The starting design was a 114-residue nanobody that sat against its target, a DUF559 domain-containing protein from Eubacteriales, mainly through its CDR2 and CDR3 loops.

Target sequence: MTQDKIRQMLEELEIPFRYHHFSQKEMEDIPLPIAVWIIPGTENFHADGQTYHRIRKLEIELYTDDKDWELEEKLENILTKHGIAWEQTASEWLQSEKMWESLYEMEV

Starting nanobody: QVQLQESGGGLVQAGGSLRLSCAASGSISNPDGMGWYRQAPGKQREFVAISLDESQFYAGSVKGRFTISRDNAKNTVYLQMNSLEPEDTAVYYCNVFYDDESYWGQGTQVTVSA

Backbone model:
Amino acid sequence: MTQDKIRQMLEELEIPFRYHHFSQKEMEDIPLPIAVWIIPGTENFHADGQTYHRIRKLEIELYTDDKDWELEEKLENILTKHGIAWEQTASEWLQSEKMWESLYEMEV
Amino acid sequence: QVQLQESGGGLVQAGGSLRLSCAASGSISNPDGMGWYRQAPGKQREFVAISLDESQFYAGSVKGRFTISRDNAKNTVYLQMNSLEPEDTAVYYCNVFYDDESYWGQGTQVTVSA
Repeated sequence: MTQDKIRQMLEELEIPFRYHHFSQKEMEDIPLPIAVWIIPGTENFHADGQTYHRIRKLEIELYTDDKDWELEEKLENILTKHGIAWEQTASEWLQSEKMWESLYEMEV
Repeated sequence: QVQLQESGGGLVQAGGSLRLSCAASGSISNPDGMGWYRQAPGKQREFVAISLDESQFYAGSVKGRFTISRDNAKNTVYLQMNSLEPEDTAVYYCNVFYDDESYWGQGTQVTVSA
């Protein structure tokens, strides 16, 4: 999946999003909810003479004022519609930031 | 330093249209984000719209009526405001994110009469 395709998919959420992080000033001024997407690596190789394939992993982080089941379901439905097997790896309150964080991992 | 110059505010009847402009000048190239906020008397400043990277995002109250656009060659952001309502009356502020900093314009008054 190309970076342009990932961006177009995330536009369906209709909330502000950026690659990797928002700056501190952006976090102060842009209202929640927001999303972050991260490509932690573009490839994984198997050794031992086996045929290698490139696996692109994608991480998505949602930040909301409180746990937002509707937004999480919206993201999950968008990912499923695009044929992506996703896993929610965390959903928790960040006390220091006064916001809810929901983390997703997937292969695209 | 970055300087912001806003224009395009004014008085308009409900149902009318206005186009706001904000030109950024000074030591600035390819701002990270450009957007608009507004503040009505006695209320907190609220988000209106932002252009981040290649995408645009809107507050629910203006979605479908307002359109944000950028001219990167001029470091200028526009807000086309259609179907204006009296509740849109506010001072509209330009906001620019550049080099991990946030810059704000002086504001332009938009008044929508019934």

In CDR2, binder D53 formed a salt bridge with R18 on a target strand, while binder F57 lay across target I15, P16 and F17. In CDR3, binder F97 rested on I30 in a target loop. Numbering runs sequentially along each chain rather than following an antibody scheme, and every swap was made in the binder. All structures and binding outcomes here came from computation, not experiment.

## Trial 1: L52R+S102R

Two arginines replaced binder L52, which grazed target P16 and F17, and binder S102, which brushed target D29. The calculation strongly disfavored the pair relative to the starting design. The variant could not be placed reliably; long, charged side chains may have crowded the interface, though neither swap was tested alone.

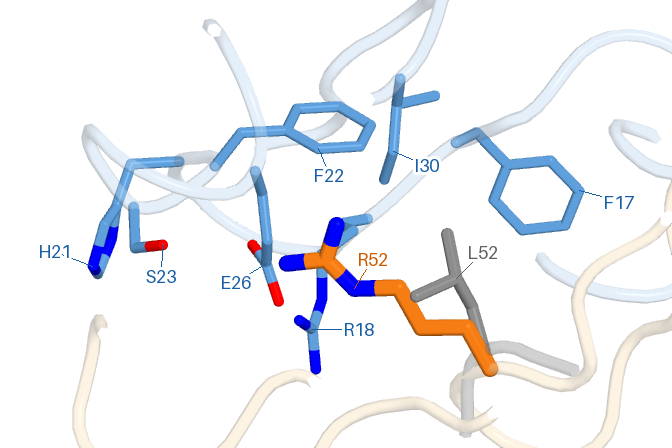
L52R is overlaid on the earlier pose near target F17, R18 and F22, with the old side chain gray, the new one orange and target residues blue. In every panel, a dashed line is a polar contact in that particular model; some don't hold up in repeat predictions, and the text doesn't count them.

## Trial 2: F97I+S102N

In CDR3, isoleucine replaced the ring resting on target I30, and asparagine replaced the serine near target D29. Binding was predicted to diminish sharply. In a shifted pose, binder I97 met target E26, while binder N102 hydrogen-bonded to that residue's backbone and touched target D29 and I30. These gains perhaps failed to compensate for the lost ring.

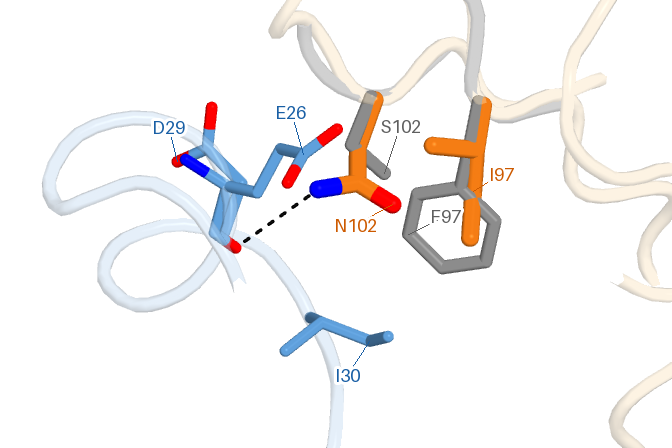
F97I+S102N is shown beside target E26, D29 and I30, with the old binder overlaid on the new pose.

## Trial 3: D53N

The binder aspartate paired with target R18 became asparagine, similar in shape but neutral. This swap was heavily disfavored by the calculation. No dependable pose emerged, suggesting that the salt bridge helped anchor the nanobody.

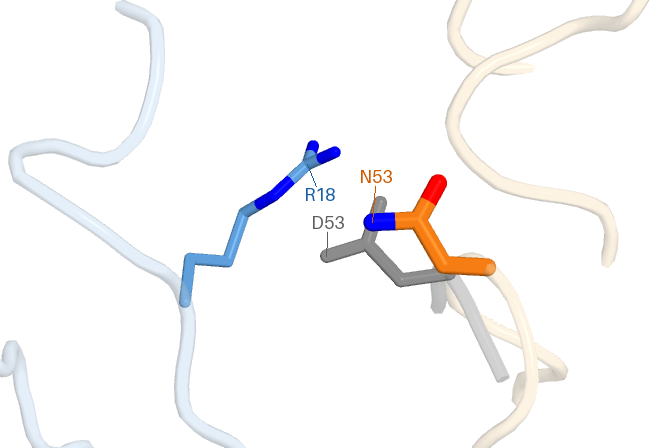
D53N is superimposed on the earlier pose beside target R18.

## Trial 4: D53G

Glycine removed the binder side chain facing target R18 altogether. Predicted binding fell far below that of the start. Placement was again uncertain, plausibly because glycine offered the arginine no carboxylate.

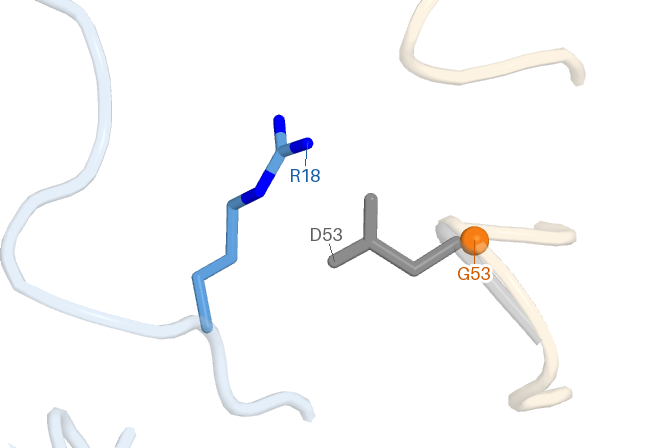
D53G appears with target R18 in the earlier pose.

## Trial 5: D53T+N95Y

Threonine replaced the partner of target R18, and tyrosine replaced binder N95, a CDR3 residue without a steady target contact. The calculation disfavored the combination by a wide margin. It found no convincing pose, and losing the aspartate could explain that whatever the tyrosine did.

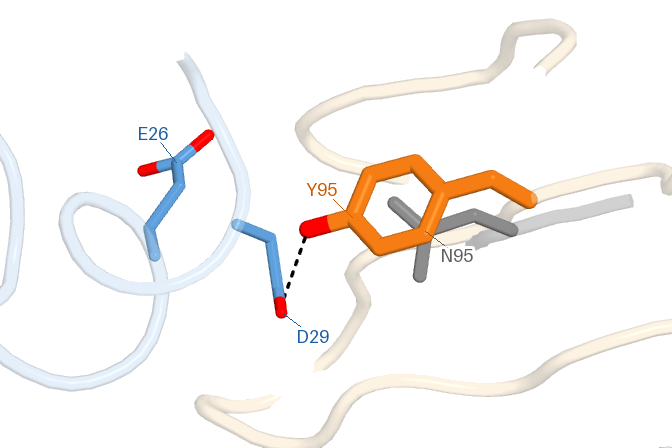
N95Y is shown near target E26 and D29.

## Trial 6: E54G+D99N

Two acidic binder residues, E54 in CDR2 and D99 in CDR3, became neutral; neither had consistently touched the target. The pair was predicted to boost binding and was carried forward as the best design so far.

Binder G54 skimmed target R7 and E11, while binder N99 still lacked a steady partner. Elsewhere, binder D32 settled against target R18 in a salt bridge, although close to the like charge of target E26. Shedding negative charge may have suited this acid-rich site, or glycine may have let CDR2 relax, but the swaps' contributions could not be separated.

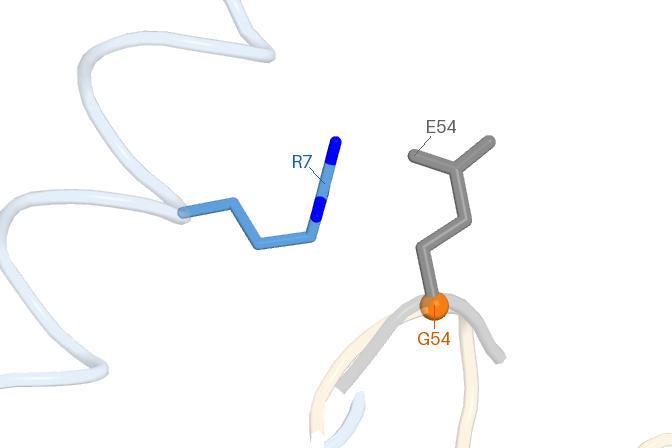
E54G is shown beside target R7.

## Trial 7: D100T

Binder D100, which leaned on target S23 from CDR3, became threonine. Predicted binding was essentially unchanged, and the swap was not kept. The pose moved, bringing the threonine against target K25 and E26. Binder framework residue Y37 traded target D29 for P31, and binder F47 reached target I15 and P16, so gains and losses may have balanced.

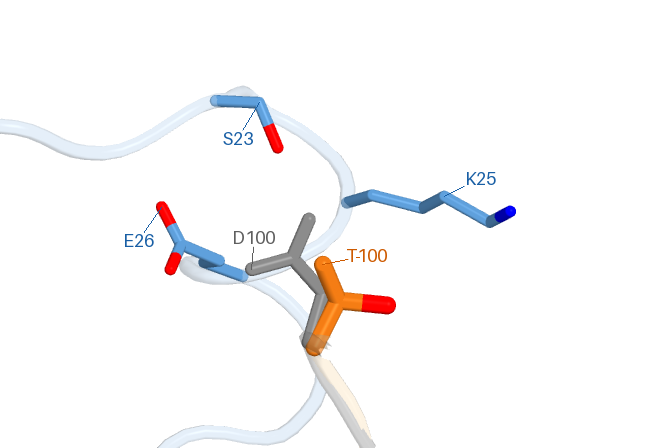
D100T appears near target S23, K25 and E26, with the old binder superimposed on the new pose.

## Trial 8: D100E

Glutamate lengthened the same binder side chain beside target S23 while preserving its charge. The calculation had no clear preference, so aspartate stayed. The contact persisted, suggesting a tolerant position.

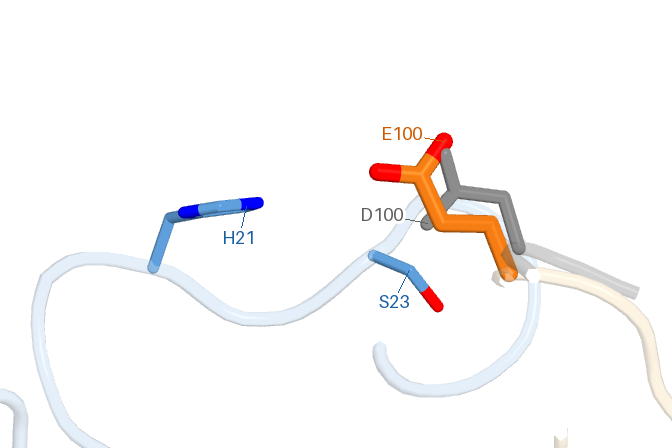
D100E is shown with target H21 and S23.

## Trial 9: D32Y+L52M

Both swapped residues touched target R18: binder D32 in CDR1 through its salt bridge, and binder L52 by lying against it. The pair left predicted binding about level and was set aside. In a rearranged pose, binder Y32 hydrogen-bonded to target R18, and binder M52 reached target P16 and I34. Relief from repulsion by target E26 may have offset the lost salt bridge.

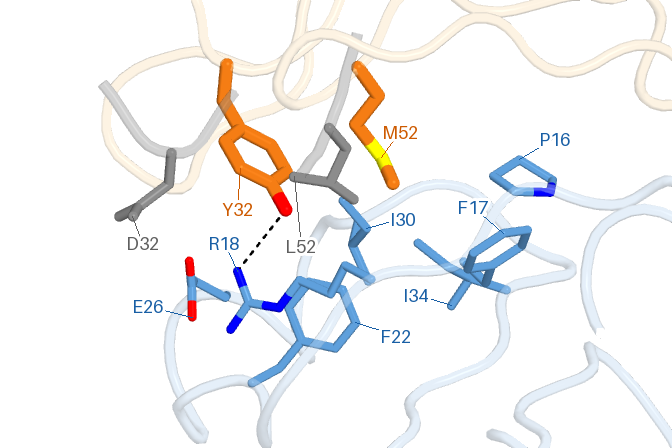
D32Y+L52M is shown among target P16, R18, E26 and I34.

## Trial 10: I50V+G54V

Valines entered CDR2 in place of I50, which contacted target I30, and binder G54, which skimmed target R7 and E11. Together they were predicted to diminish binding greatly. With no reliable pose, the cause remained open: shortening the isoleucine could have loosened a hydrophobic contact, while replacing glycine could have strained the loop.

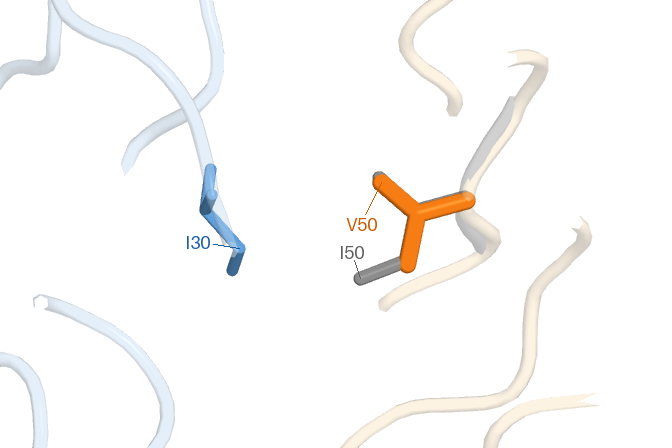
I50V is overlaid on the earlier pose next to target I30.

## Trial 11: F97Y

A hydroxyl was added to binder F97, whose ring now lay against target K25, E26, D29 and I30. The swap was neither favored nor disfavored by the calculation and was dropped. The tyrosine touched target I30 and P31, while binder Y37 lost its hydrogen bond to the backbone of target D29. Keeping a ring against target I30 may have been sufficient.

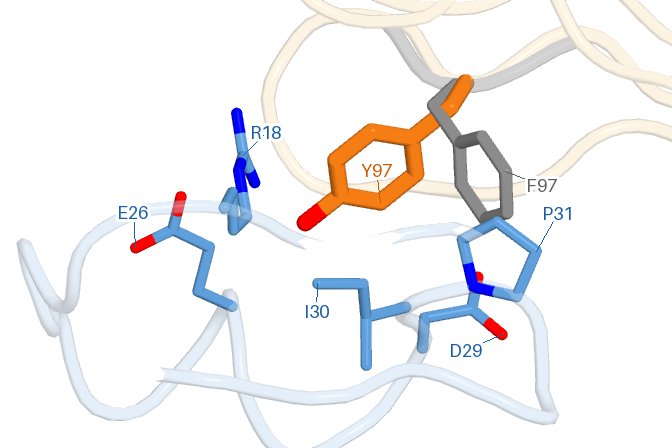
F97Y appears near target D29, I30 and P31, with the old binder overlaid on the new pose.

## Trial 12: D53E+F57Y

The binder acid paired with target R18 grew longer, and the ring covering target I15, P16 and F17 gained a hydroxyl. Predicted binding diminished steeply. Although both swaps were conservative, the variant had no trustworthy placement, hinting that at least one site required precise geometry.

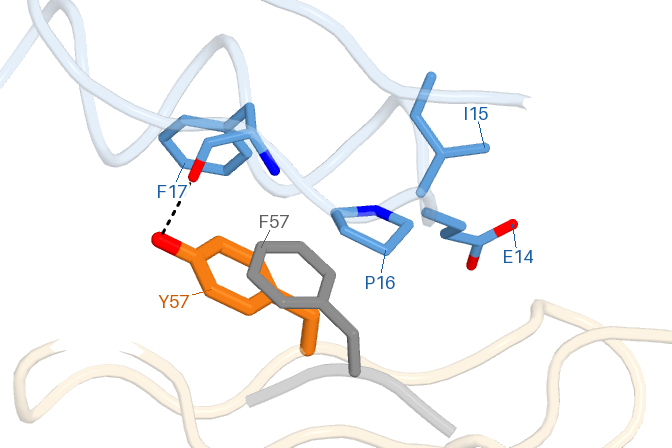
F57Y is shown against target E14, I15, P16 and F17.

## Trial 13: I50V+F97E

Valine shortened binder I50 beside target I30, while glutamate replaced the ring against target K25, E26, D29 and I30. The calculation strongly disfavored this variant and could not settle on a pose. A carboxylate near target E26 and D29 would probably be repelled, although I50V, shared with trial 10, may also have contributed.

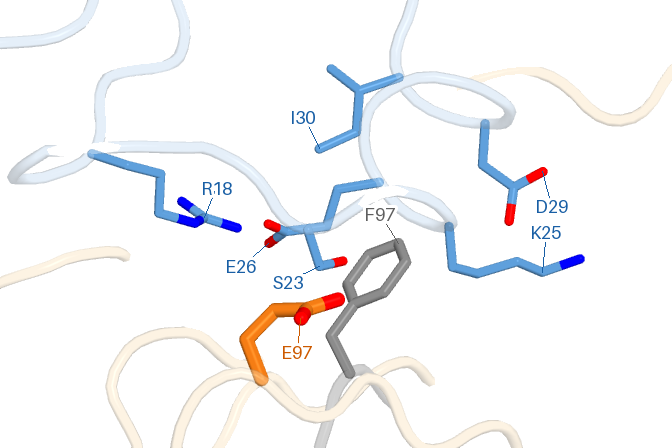
F97E is shown among target K25, E26, D29 and I30.

## Trial 14: F97H

Histidine, a smaller and more polar ring, replaced binder F97 against target K25, E26, D29 and I30. The swap was favored by the calculation and joined E54G+D99N in the best design so far. Binder H97 retained all those contacts and added a hydrogen bond to target D29. Its imidazole probably suited this partly acidic patch by combining a flat surface with a hydrogen-bond donor.

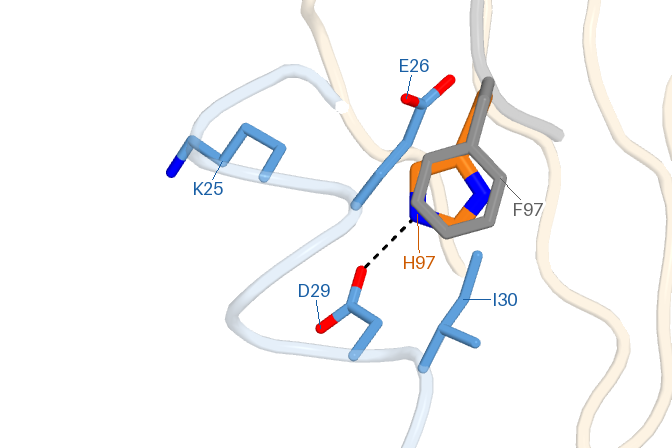
F97H is shown with target K25, E26, D29 and I30.

## Trial 15: D53N

Asparagine again replaced binder D53, which now made a backbone hydrogen bond with target R7 besides its salt bridge to target R18. The swap was predicted to diminish binding severely. Binder N53 still hydrogen-bonded to the arginine, but the other bond disappeared, and a neutral amide apparently could not substitute for the charge pair.

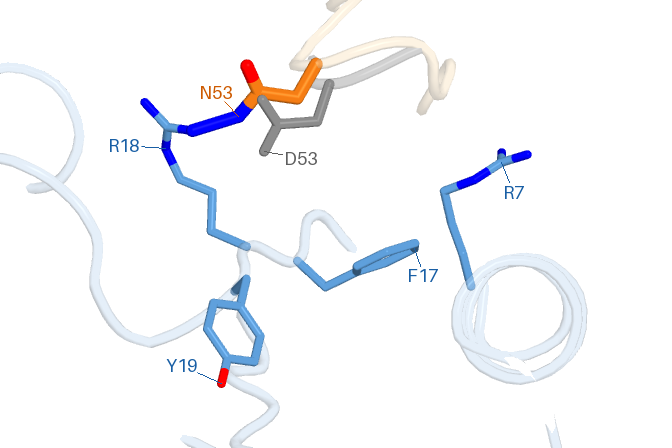
D53N is shown near target R7, F17, R18 and Y19.

## Trial 16: F57D

Aspartate took the place of the binder ring spanning target I15, P16 and F17. A large loss of binding was predicted. No credible pose remained, probably because a small, charged group could not cover this nonpolar patch and might also be repelled by target E14.

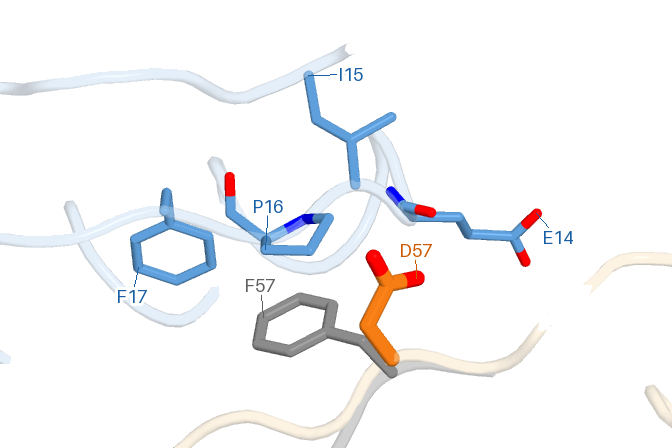
F57D is overlaid on the earlier pose beside target E14, I15, P16 and F17.

## Trial 17: I50E+D53N

Binder I50, against target I30, became acidic, while binder D53, bonded to target R7 and R18, became neutral. The calculation heavily disfavored the exchange. The nanobody shifted, with its E50 taking over the salt bridge to target R18 and its N53 left without a steady contact. Binder D32 also lost that arginine. An acid elsewhere in CDR2 seemingly could not replace the original arrangement.

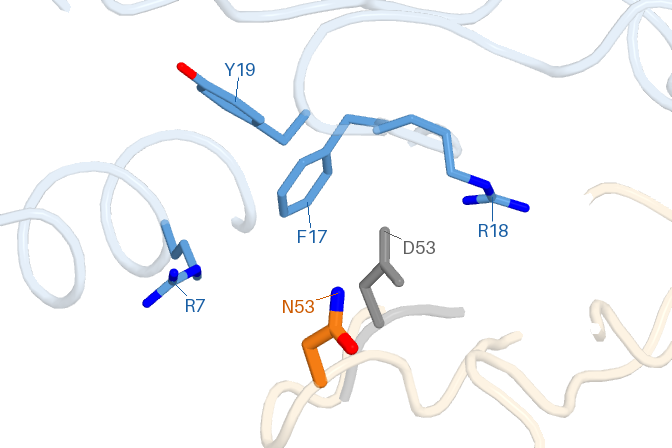
D53N appears with target R7, F17, R18 and Y19.

## Trial 18: D32E

Glutamate extended binder D32, which was salt-bridged to target R18 and close to target E26. Predicted binding hardly moved, and the swap was not retained. Binder E32 still touched the arginine, but both the salt bridge and the close like charge were gone, losses that may have cancelled.

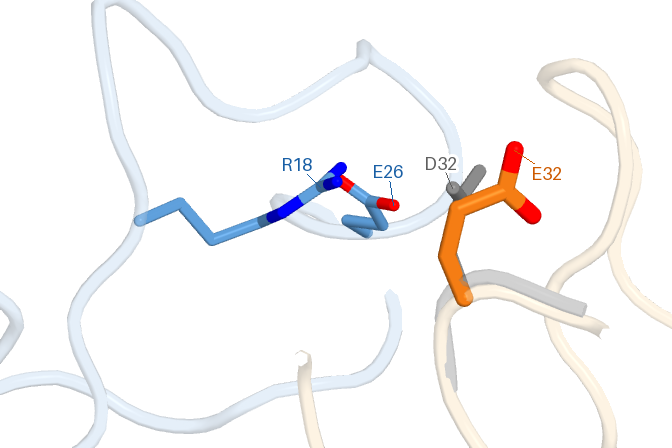
D32E is shown beside target R18 and E26.

## The final design

The best design overall carried E54G+D99N+F97H. It was strongly favored by the calculation over the start, and its interface was predicted with confidence.

Final nanobody: QVQLQESGGGLVQAGGSLRLSCAASGSISNPDGMGWYRQAPGKQREFVAISLDGSQFYAGSVKGRFTISRDNAKNTVYLQMNSLEPEDTAVYYCNVHYNDESYWGQGTQVTVSA

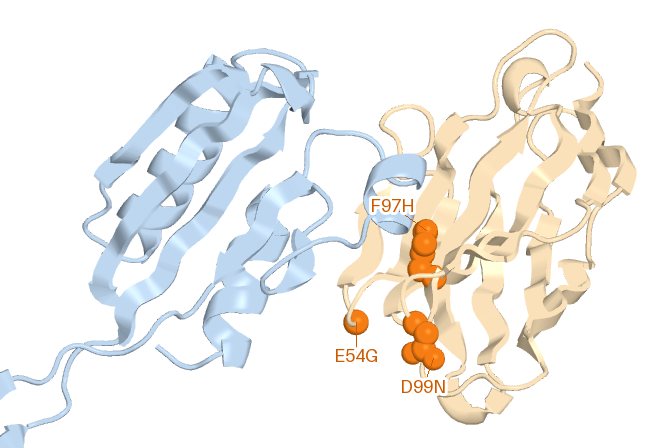
The whole final complex is shown with the target pale blue, the binder pale orange and side chains that differ from the start as orange spheres.

Against this target, the predictions favored an aspartate at binder position 53 to pair with target R18, a phenylalanine at 57 to cover target I15, P16 and F17, and a ring at 97, preferably histidine for its hydrogen bond to target D29. They also favored binder G54 and N99 together over the original acids. Keeping binder I50 against target I30 appeared prudent, although it was never changed alone. The binder framework added contacts that no swap probed: Y37 and W104 with target D29, F47 with target P31, and K63 with target E14.

Binder positions 32 and 100 tolerated the alternatives tried. The predictions argued most clearly against neutralizing binder D53 or placing an acid at 57 and, less certainly because the swaps came in pairs, against removing the ring at 97 or introducing arginines at 52 and 102.